A glutamate on a helix near the N-terminus sits amid the binding site on this target, a CMP/dCMP-type deaminase domain-containing protein from Micrococcales. The binder is a nanobody. Every structure and binding outcome here is computed; nothing has been measured.

Target sequence (possibly a single domain): MTHELLPSDAELIEAASALLSRVHDPSTVRVAAAARGVSGAVYLGVSLATPRVKVCAESSAVANAKIGGEEAITTIVSVGLGVDDVPHVINPCGVCRELIPKFGHDLRTLIDTGDGVVAAAAPVELLPMPWIRARSYED

Starting nanobody: DVQLVESGGGVVQPGGSLRLSCVASGYTSRYYINGWYRQAPGKEREKVAHIFSDGSINYADSAKGRFTISRDESKNTVYLQMNSLRPEDTAAYYCRAALIIRRESYWGQGTLVTVSS

Predicted structure:
């Protein structure tokens, strides 16, 4: 179940979009992300790609938030560049759907609902049946 | 609906200058990416410049150093100052407004720019 955008969400999308437009490289940097920390500050990230390994933009945005002293993030978005050179909100990959909420506080992920309309989603809406460890390991 | 009207096209000699204007009306949000695109005969439409609502700007490589995008919010007008024009700049130039919160985009009718000796 998706939720309406806040005014600050559009600012986050624009920050990621402006970054992507500046640094986009079809070989190495295809996605940009923006995260809002609990303080309200915005932290940016970019994807890293090689032929065999790709790292999501969201992880570097969260890493930058941690470096900036944030205890958690409250909103995150990622954008890719369309064929017409316009940034679009894109949806997180499965790794990010599981990983990023671990660093969130009431996390809102901005997504494309499939028709180009952006909405906010909670972690359970993006990963309703997450992997659960069968037992605790204390090593 | 958003409407965009371009003006300022014309015929100039190589090395000349032109200033294109795009007057907008009907915005439903302030979060539009404004841009200029061009299409030469027989070619695909290509980005020339984008300006974001926060004032950030991005130029295509072909435009860097010669073209300047700007916006006058009081007039809802986006400009493209084109200097040092070359024959390869000959194209129809289109103004665009793209909403960042949904896939919604509006185009002007285009204005012709011809650079010839």
């Amino acid at each position: 179940m998706t939720h309406e955008l806040l005014p600050s969400d559009a600012e986050l999308i624009e920050a990621a979009s402006a970054l992507l437009s500046r640094v986009h490289d079809p070989s190495t940097v295809r996605v940009a992300a923006a995260a809002r920390g609990v303080s309200g500050a915005v932290y940016l990230g970019v994807s890293l790609a090689t032929p065999r390994v790709k790292v999501c933009a969201e992880s570097s945005a969260v890493a930058n938030a941690k470096i900036g002293g944030e205890e958690a993030i409250t909103t995150i978005v990622s954008v890719g560049l369309g064929v017409d050179d316009v940034p679009h909100v894109i949806n997180p990959c499965g790794v990010c759907r599981e990983l990023i909420p671990k660093f969130g506080h009431d996390l809102r992920t901005l997504i494309d609902t499939g028709d180009g309309v952006v909405a906010a989603a909670a972690p359970v809406e993006l990963l309703p049946m997450p992997w659960i460890r069968a037992r605790s390991y204390e090593d | 609906d958003v409407q965009l009207v371009e003006s300022g096209g014309g015929v100039v000699q190589p090395g000349g200058s032109l200033r294109l204007s795009c007057v907008a009306s009907g915005y439903t949000s302030r979060y539009y990416i404004n841009g200029w695109y061009r299409q030469a005969p027989g070619k695909e439409r290509e980005k020339v410049a984008h300006i974001f609502s926060d004032g950030s700007i991005n130029y295509a490589d072909s435009a860097k150093g010669r073209f300047t995008i700007s916006r006058d919010e009081s007039k809802n007008t986006v400009y493209l100052q084109m200097n040092s024009l070359r024959p390869e700049d000959t194209a129809a130039y289109y103004c665009r407004a793209a909403l960042i919160i949904r896939r919604e985009s509006y185009w002007g009718q285009g204005t012709l720019v011809t650079v010839s000796s």

Numbering is sequential along each chain rather than by an antibody scheme. That glutamate, the target's E14, initially meets the nanobody's CDR2. CDR3 reaches target L5, I13 and the stretch around V118, while the framework meets target D84 and D85. Each variant is built on the current lead, which begins as the starting nanobody. Edits always name binder residues.

## Variant D54F

The predicted outcome of D54F, in CDR2, is a gain in binding. The aspartate holds its negative charge close to the target's E14. Phenylalanine keeps the backbone hydrogen bond and packing with E14 and also lies against target A10 and E11. Replacing charge repulsion with a broad packing surface probably explains the gain. This becomes the current lead.

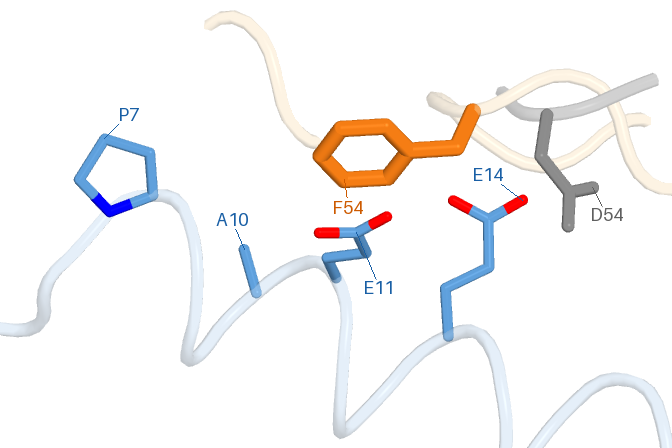
D54F beside target A10, E11 and E14, with the old side chain gray, the new one orange and target residues blue. Each close-up shows one of several predicted models, with close polar atoms joined by dashes; the text follows the consensus of the predictions, so the two can differ.

## Variant I100L

The model suggests that I100L, in CDR3, raises affinity. Isoleucine rests on target I13 and P87, whereas leucine rests on A10 and I13. Branching farther from the backbone may suit this nonpolar patch, though the contacts give no clear cause. Elsewhere, binder S56 gains packing on E14 and S53 loses a hydrogen bond to it. The edit is carried forward.

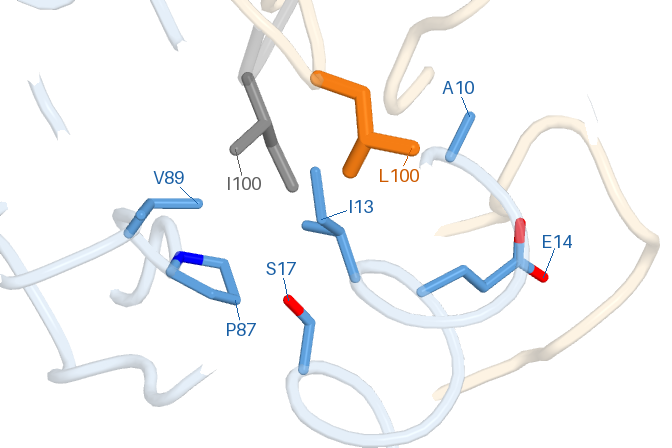
I100L with target A10, I13 and P87.

## Variant F52V, S53R, S56G, R102G

Relative to the current lead, the variant with F52V, S53R and S56G in CDR2 and R102G in CDR3 is predicted to bind far worse. The pose shifts, and binder positions 53, 54 and 56 lose their hydrogen bonds to target E14. V52 touches S17 and A18 instead of E14, S17 and P87, while G102 trades packing on V117 for a backbone bond to G116. The loosened hold on E14 is a plausible cause, but no single edit can be blamed. The lead stands.

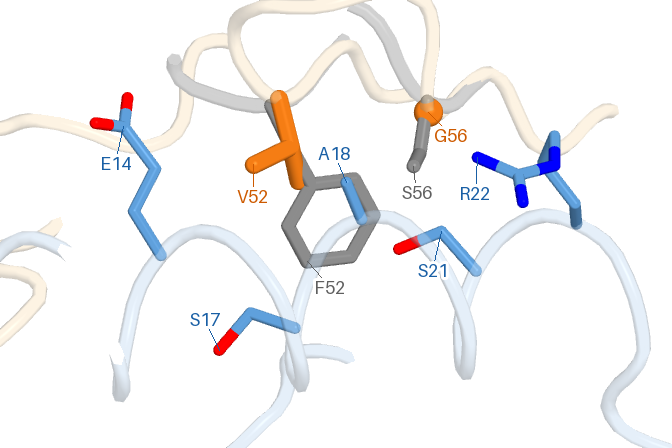
F52V and S56G near target E14, S17 and A18, with the old binder laid onto the new pose.

## Variant S56E

S56E, in CDR2, leaves the nanobody a much weaker predicted binder. Serine packs against target E14 and hydrogen-bonds to it through backbone and side chain. Glutamate instead touches A18 and forms a salt bridge with R22, and neighboring binder G55 loses its backbone bond to E14. The salt bridge apparently cannot repay those losses, and the edit is dropped.

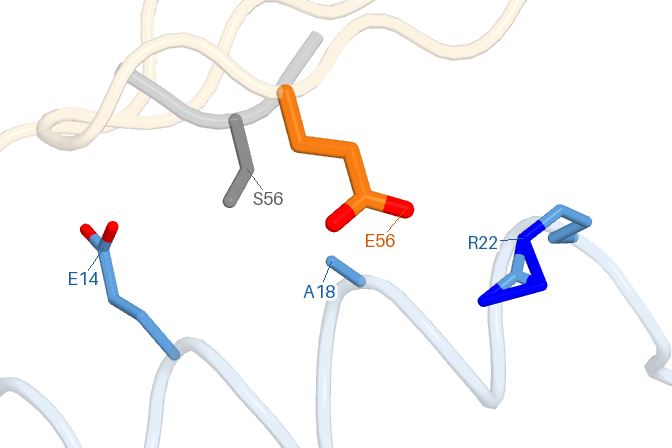
S56E with target E14, A18 and R22.

## Variant Y31G, H50F, S53D, L100R

The combination of Y31G in CDR1, H50F and S53D in CDR2, and L100R in CDR3 is predicted to be strongly affinity-lowering. No reliable pose emerges. In the lead, Y31 touches target A10, H50 touches V86, S53 bonds to E14, and L100 covers A10 and I13. An acid beside E14 or a charge on the nonpolar patch could hurt, but the effects cannot be separated. None is kept.

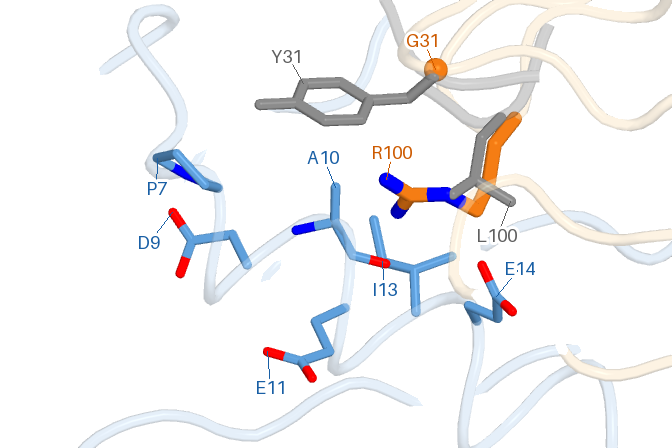
L100R and Y31G near target A10 and I13, with the variant laid onto the earlier design's pose.

## Variant F52Y

The modelled complex with F52Y, in CDR2, holds about as tightly as the current lead's. Either ring lies on target E14 and S17, with tyrosine touching A18 in place of P87. The added hydroxyl finds no hydrogen-bond partner and seems merely tolerated. F52 stays.

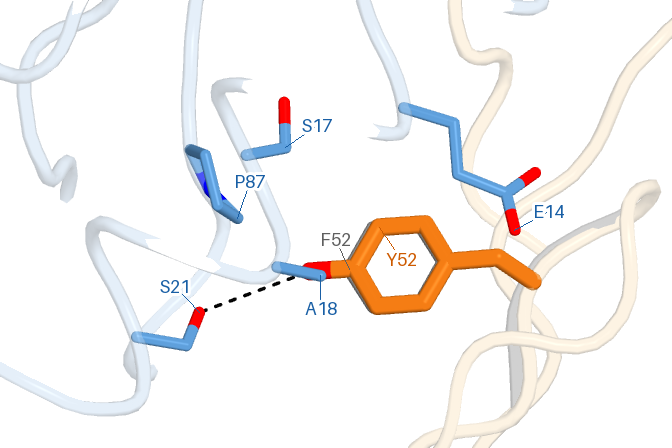
F52Y with target E14, S17, A18 and P87.

## Variant I33L, N34I, S53G, L99S

The computed outcome of I33L and N34I in CDR1, S53G in CDR2 and L99S in CDR3 is a gain in binding. Their own contacts hardly change: position 33 grazes target V86 and P87, position 53 keeps its backbone bond to E14, and 34 and 99 make no lasting contact. Binder Y31, however, gains packing on L5 and I13 and a hydrogen bond to the L6 backbone, while L100 leaves A10 and R103 loses its backbone bond to G116. The loops may settle differently, though no edit can be credited alone. All four enter the current lead.

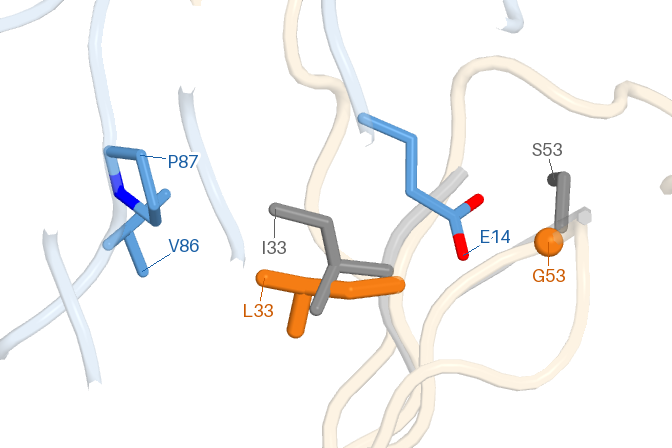
I33L and S53G with target E14, V86 and P87.

## Variant I101L

The model suggests that I101L, in CDR3, lowers affinity. Isoleucine contacts target L5 and V118 and pairs backbone to backbone with V118. Leucine retains only the V118 packing, and binder Y31 loses its bond to L6. Beta-branched side chains favor an extended backbone, which may help isoleucine hold this pairing. I101 stays.

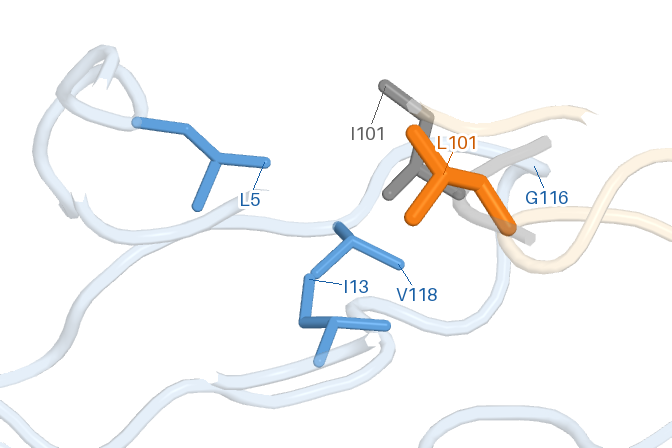
I101L with target L5 and V118.

## Variant L33F

Relative to the current lead, the variant with L33F in CDR1 is predicted to bind worse. Leucine only brushes target V86 and P87, while phenylalanine packs against V86. Meanwhile framework Y37 loses its bond to the target's D84 backbone, and K47 loses its packing and salt bridge with D85. The larger ring may displace this edge of the interface. The edit is dropped.

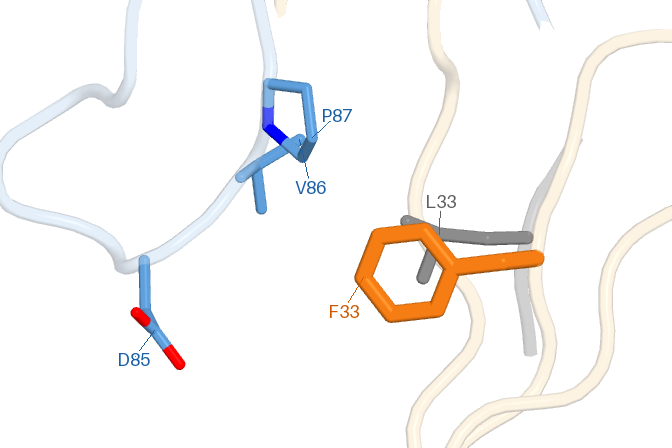
L33F with target D85, V86 and P87.

## Variant L33A

L33A leaves the nanobody a weaker binder in the prediction. Alanine has no consistent target contact. Binder Y37 again loses its bond to target D84, and K47 and H50 stop packing on D85. Since both larger and smaller side chains cost something, a medium one may best support the surrounding residues. L33 stays.

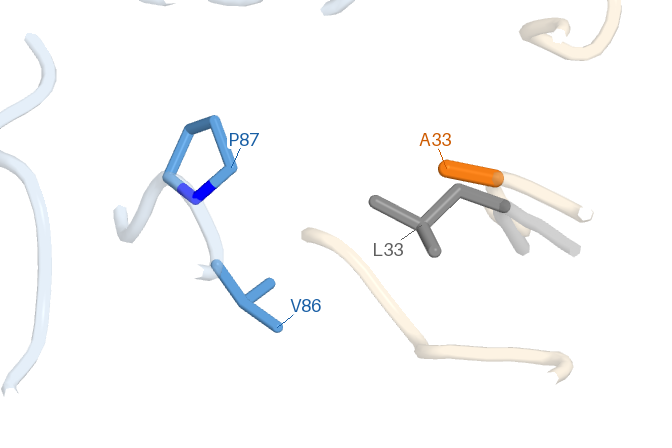
L33A with target V86 and P87.

## Variant L33A, G53Q, F54I, I101V

L33A in CDR1, G53Q and F54I in CDR2, and I101V in CDR3 are together predicted to be strongly affinity-lowering. The model cannot place this binder with confidence. The edits touch the lead's contacts with target E14, L5 and V118 at once. L33A is unfavorable alone, but the others' shares are unknown. The lead is unchanged.

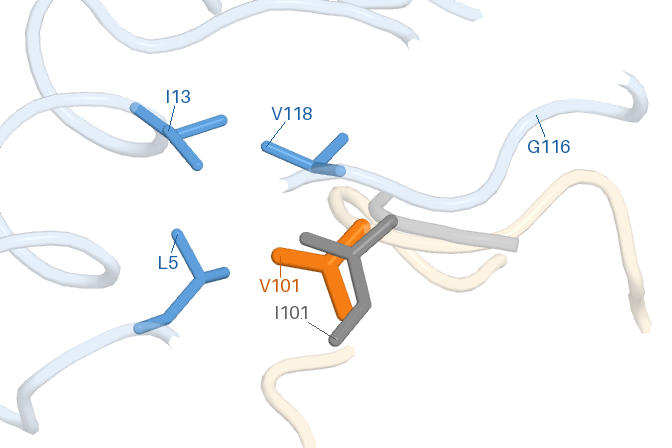
I101V with target L5, I13 and V118.

## Variant S56Y

The modelled complex with S56Y, in CDR2, holds far less tightly than the current lead's. Tyrosine spreads over target E14, A15 and A18 but gives up serine's hydrogen bonds to E14, and binder G55 loses its bond too. As with glutamate, a larger side chain seems to disrupt the loop's close fit around E14. S56 stays.

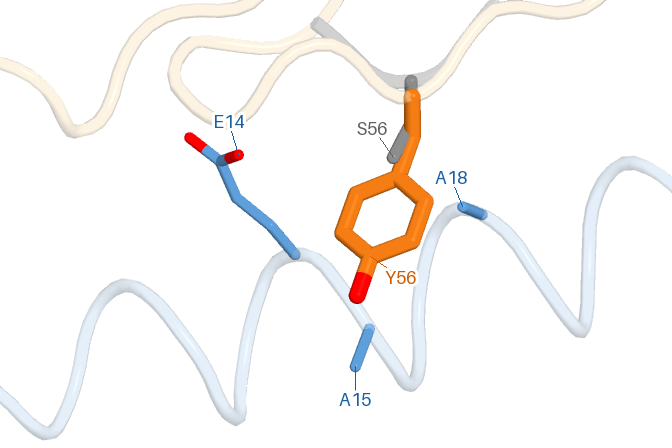
S56Y with target E14, A15 and A18.

## Variant L100I

The predicted outcome of L100I, which restores the original CDR3 residue, is no real change in binding. Isoleucine keeps target I13 but not P87. Binder Y31 loses its contacts with L5, L6 and I13, while R30 gains A10, L33 gains P87 and R103 bonds to the D115 backbone. These shifts may cancel, so leucine's earlier advantage appears to depend on context. L100 is retained.

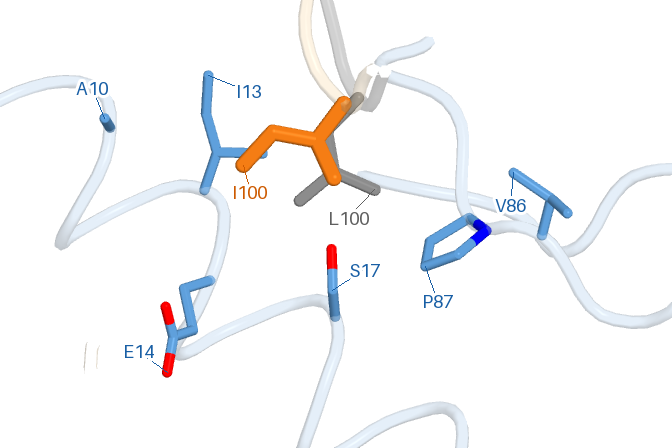
L100I with target I13 and P87.

## Variant F54K, N58E, R102T, R103Q

The model suggests that F54K and N58E in CDR2, with R102T and R103Q in CDR3, leave affinity far lower. K54 keeps target E14 but loses A10 and E11. E58 touches A18, S21 and R22 without asparagine's bond to the S21 backbone. T102 loses the backbone pairing with G116, and Q103 no longer contacts H88. Any of these losses could contribute, and no edit is kept.

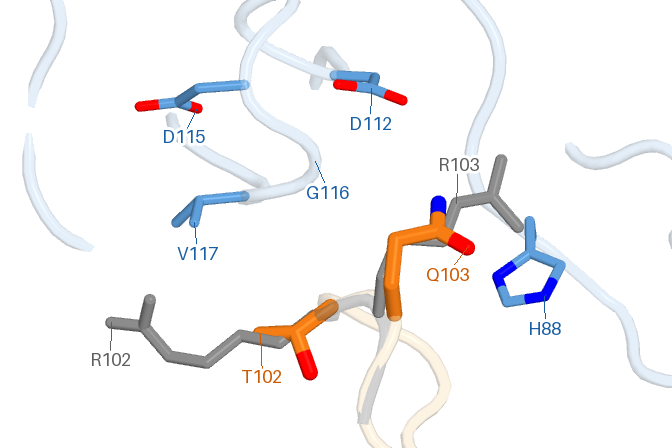
R103Q and R102T near target H88, G116 and V117.

## Variant R102H

Relative to the current lead, the variant with R102H in CDR3 is expected to bind about the same. Histidine preserves the backbone pairing with target G116 and adds packing on V117. The position seems to work mainly through its backbone. R102 stays.

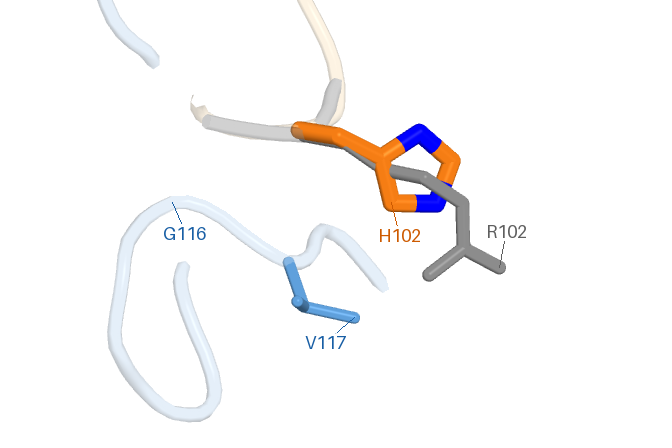
R102H with target G116 and V117.

## Variant F52E, G53K, S56R, A98Y

F52E, G53K and S56R in CDR2, with A98Y in CDR3, leave the nanobody a far weaker predicted binder. There is no dependable pose from which to read contacts. Charged side chains replace the ring and small residues around target E14, and a bulky ring replaces the alanine against V86. Crowding is plausible, but individual effects are unresolved. The lead stands.

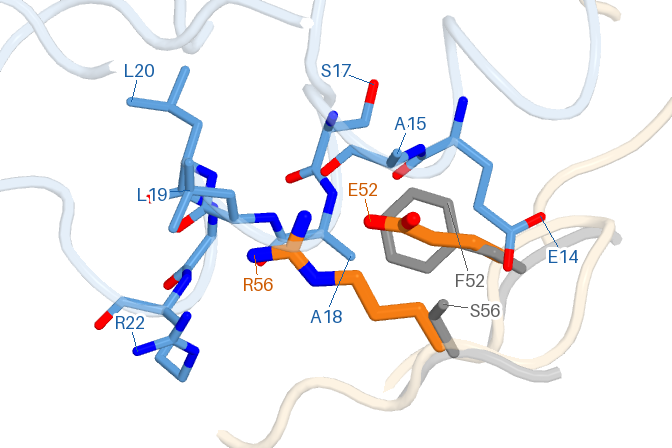
F52E and S56R near target E14, S17 and A18, with the variant laid onto the earlier design's pose.

## Variant F54R

F54R, in CDR2, is predicted to be affinity-lowering. Arginine keeps the backbone bond to target E14 and packs on E11 and E14, but loses A10 and forms no salt bridge with either glutamate. Together with D54F, this suggests that the position benefits more from a flat nonpolar surface than from either charge. F54 stays.

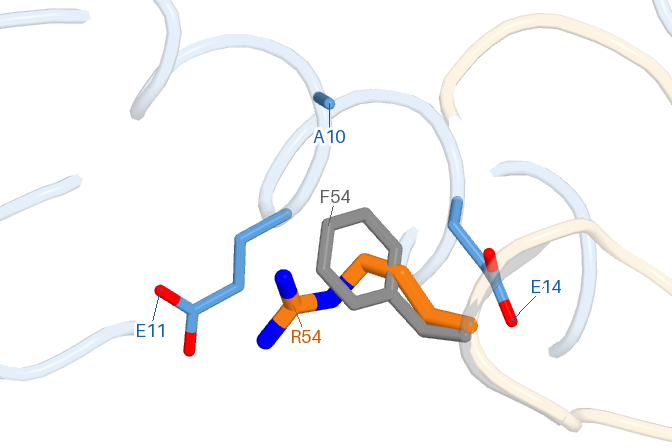
F54R with target A10, E11 and E14.

## What the predictions favor

The best design carries I33L, N34I, S53G, D54F, L99S and I100L. It is predicted to bind far better than the starting nanobody, with a confidently modelled interface.

Final nanobody: DVQLVESGGGVVQPGGSLRLSCVASGYTSRYYLIGWYRQAPGKEREKVAHIFGFGSINYADSAKGRFTISRDESKNTVYLQMNSLRPEDTAAYYCRAASLIRRESYWGQGTLVTVSS

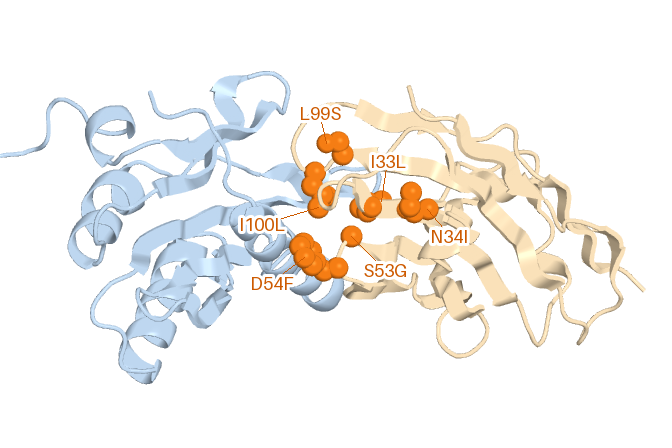
The final complex, with the target pale blue, the binder pale orange and side chains that differ from the start as orange spheres.

The predictions favor a CDR2 that wraps target E14 in hydrogen bonds from the backbone of binder positions 53 to 56 and from the small S56 side chain. Aromatic rings flank it: phenylalanine or tyrosine at 52, and phenylalanine at 54.

On the target's nonpolar surface at L5, I13 and V118, they favor leucine or isoleucine at binder position 100 and isoleucine at 101, with Y31 packing alongside. Backbone pairing with V118 and G116 holds CDR3, and 102 accepts arginine or histidine. Leucine suits 33, and several variants predicted to be weaker lose the contacts of binder Y37 and K47 with target D84 and D85.

The changes to avoid are charge at 54, a large or acidic side chain at 56, leucine at 101, and a much larger or smaller residue at 33. In these models, a new salt bridge or extra packing does not make up for losing the hydrogen bonds around E14.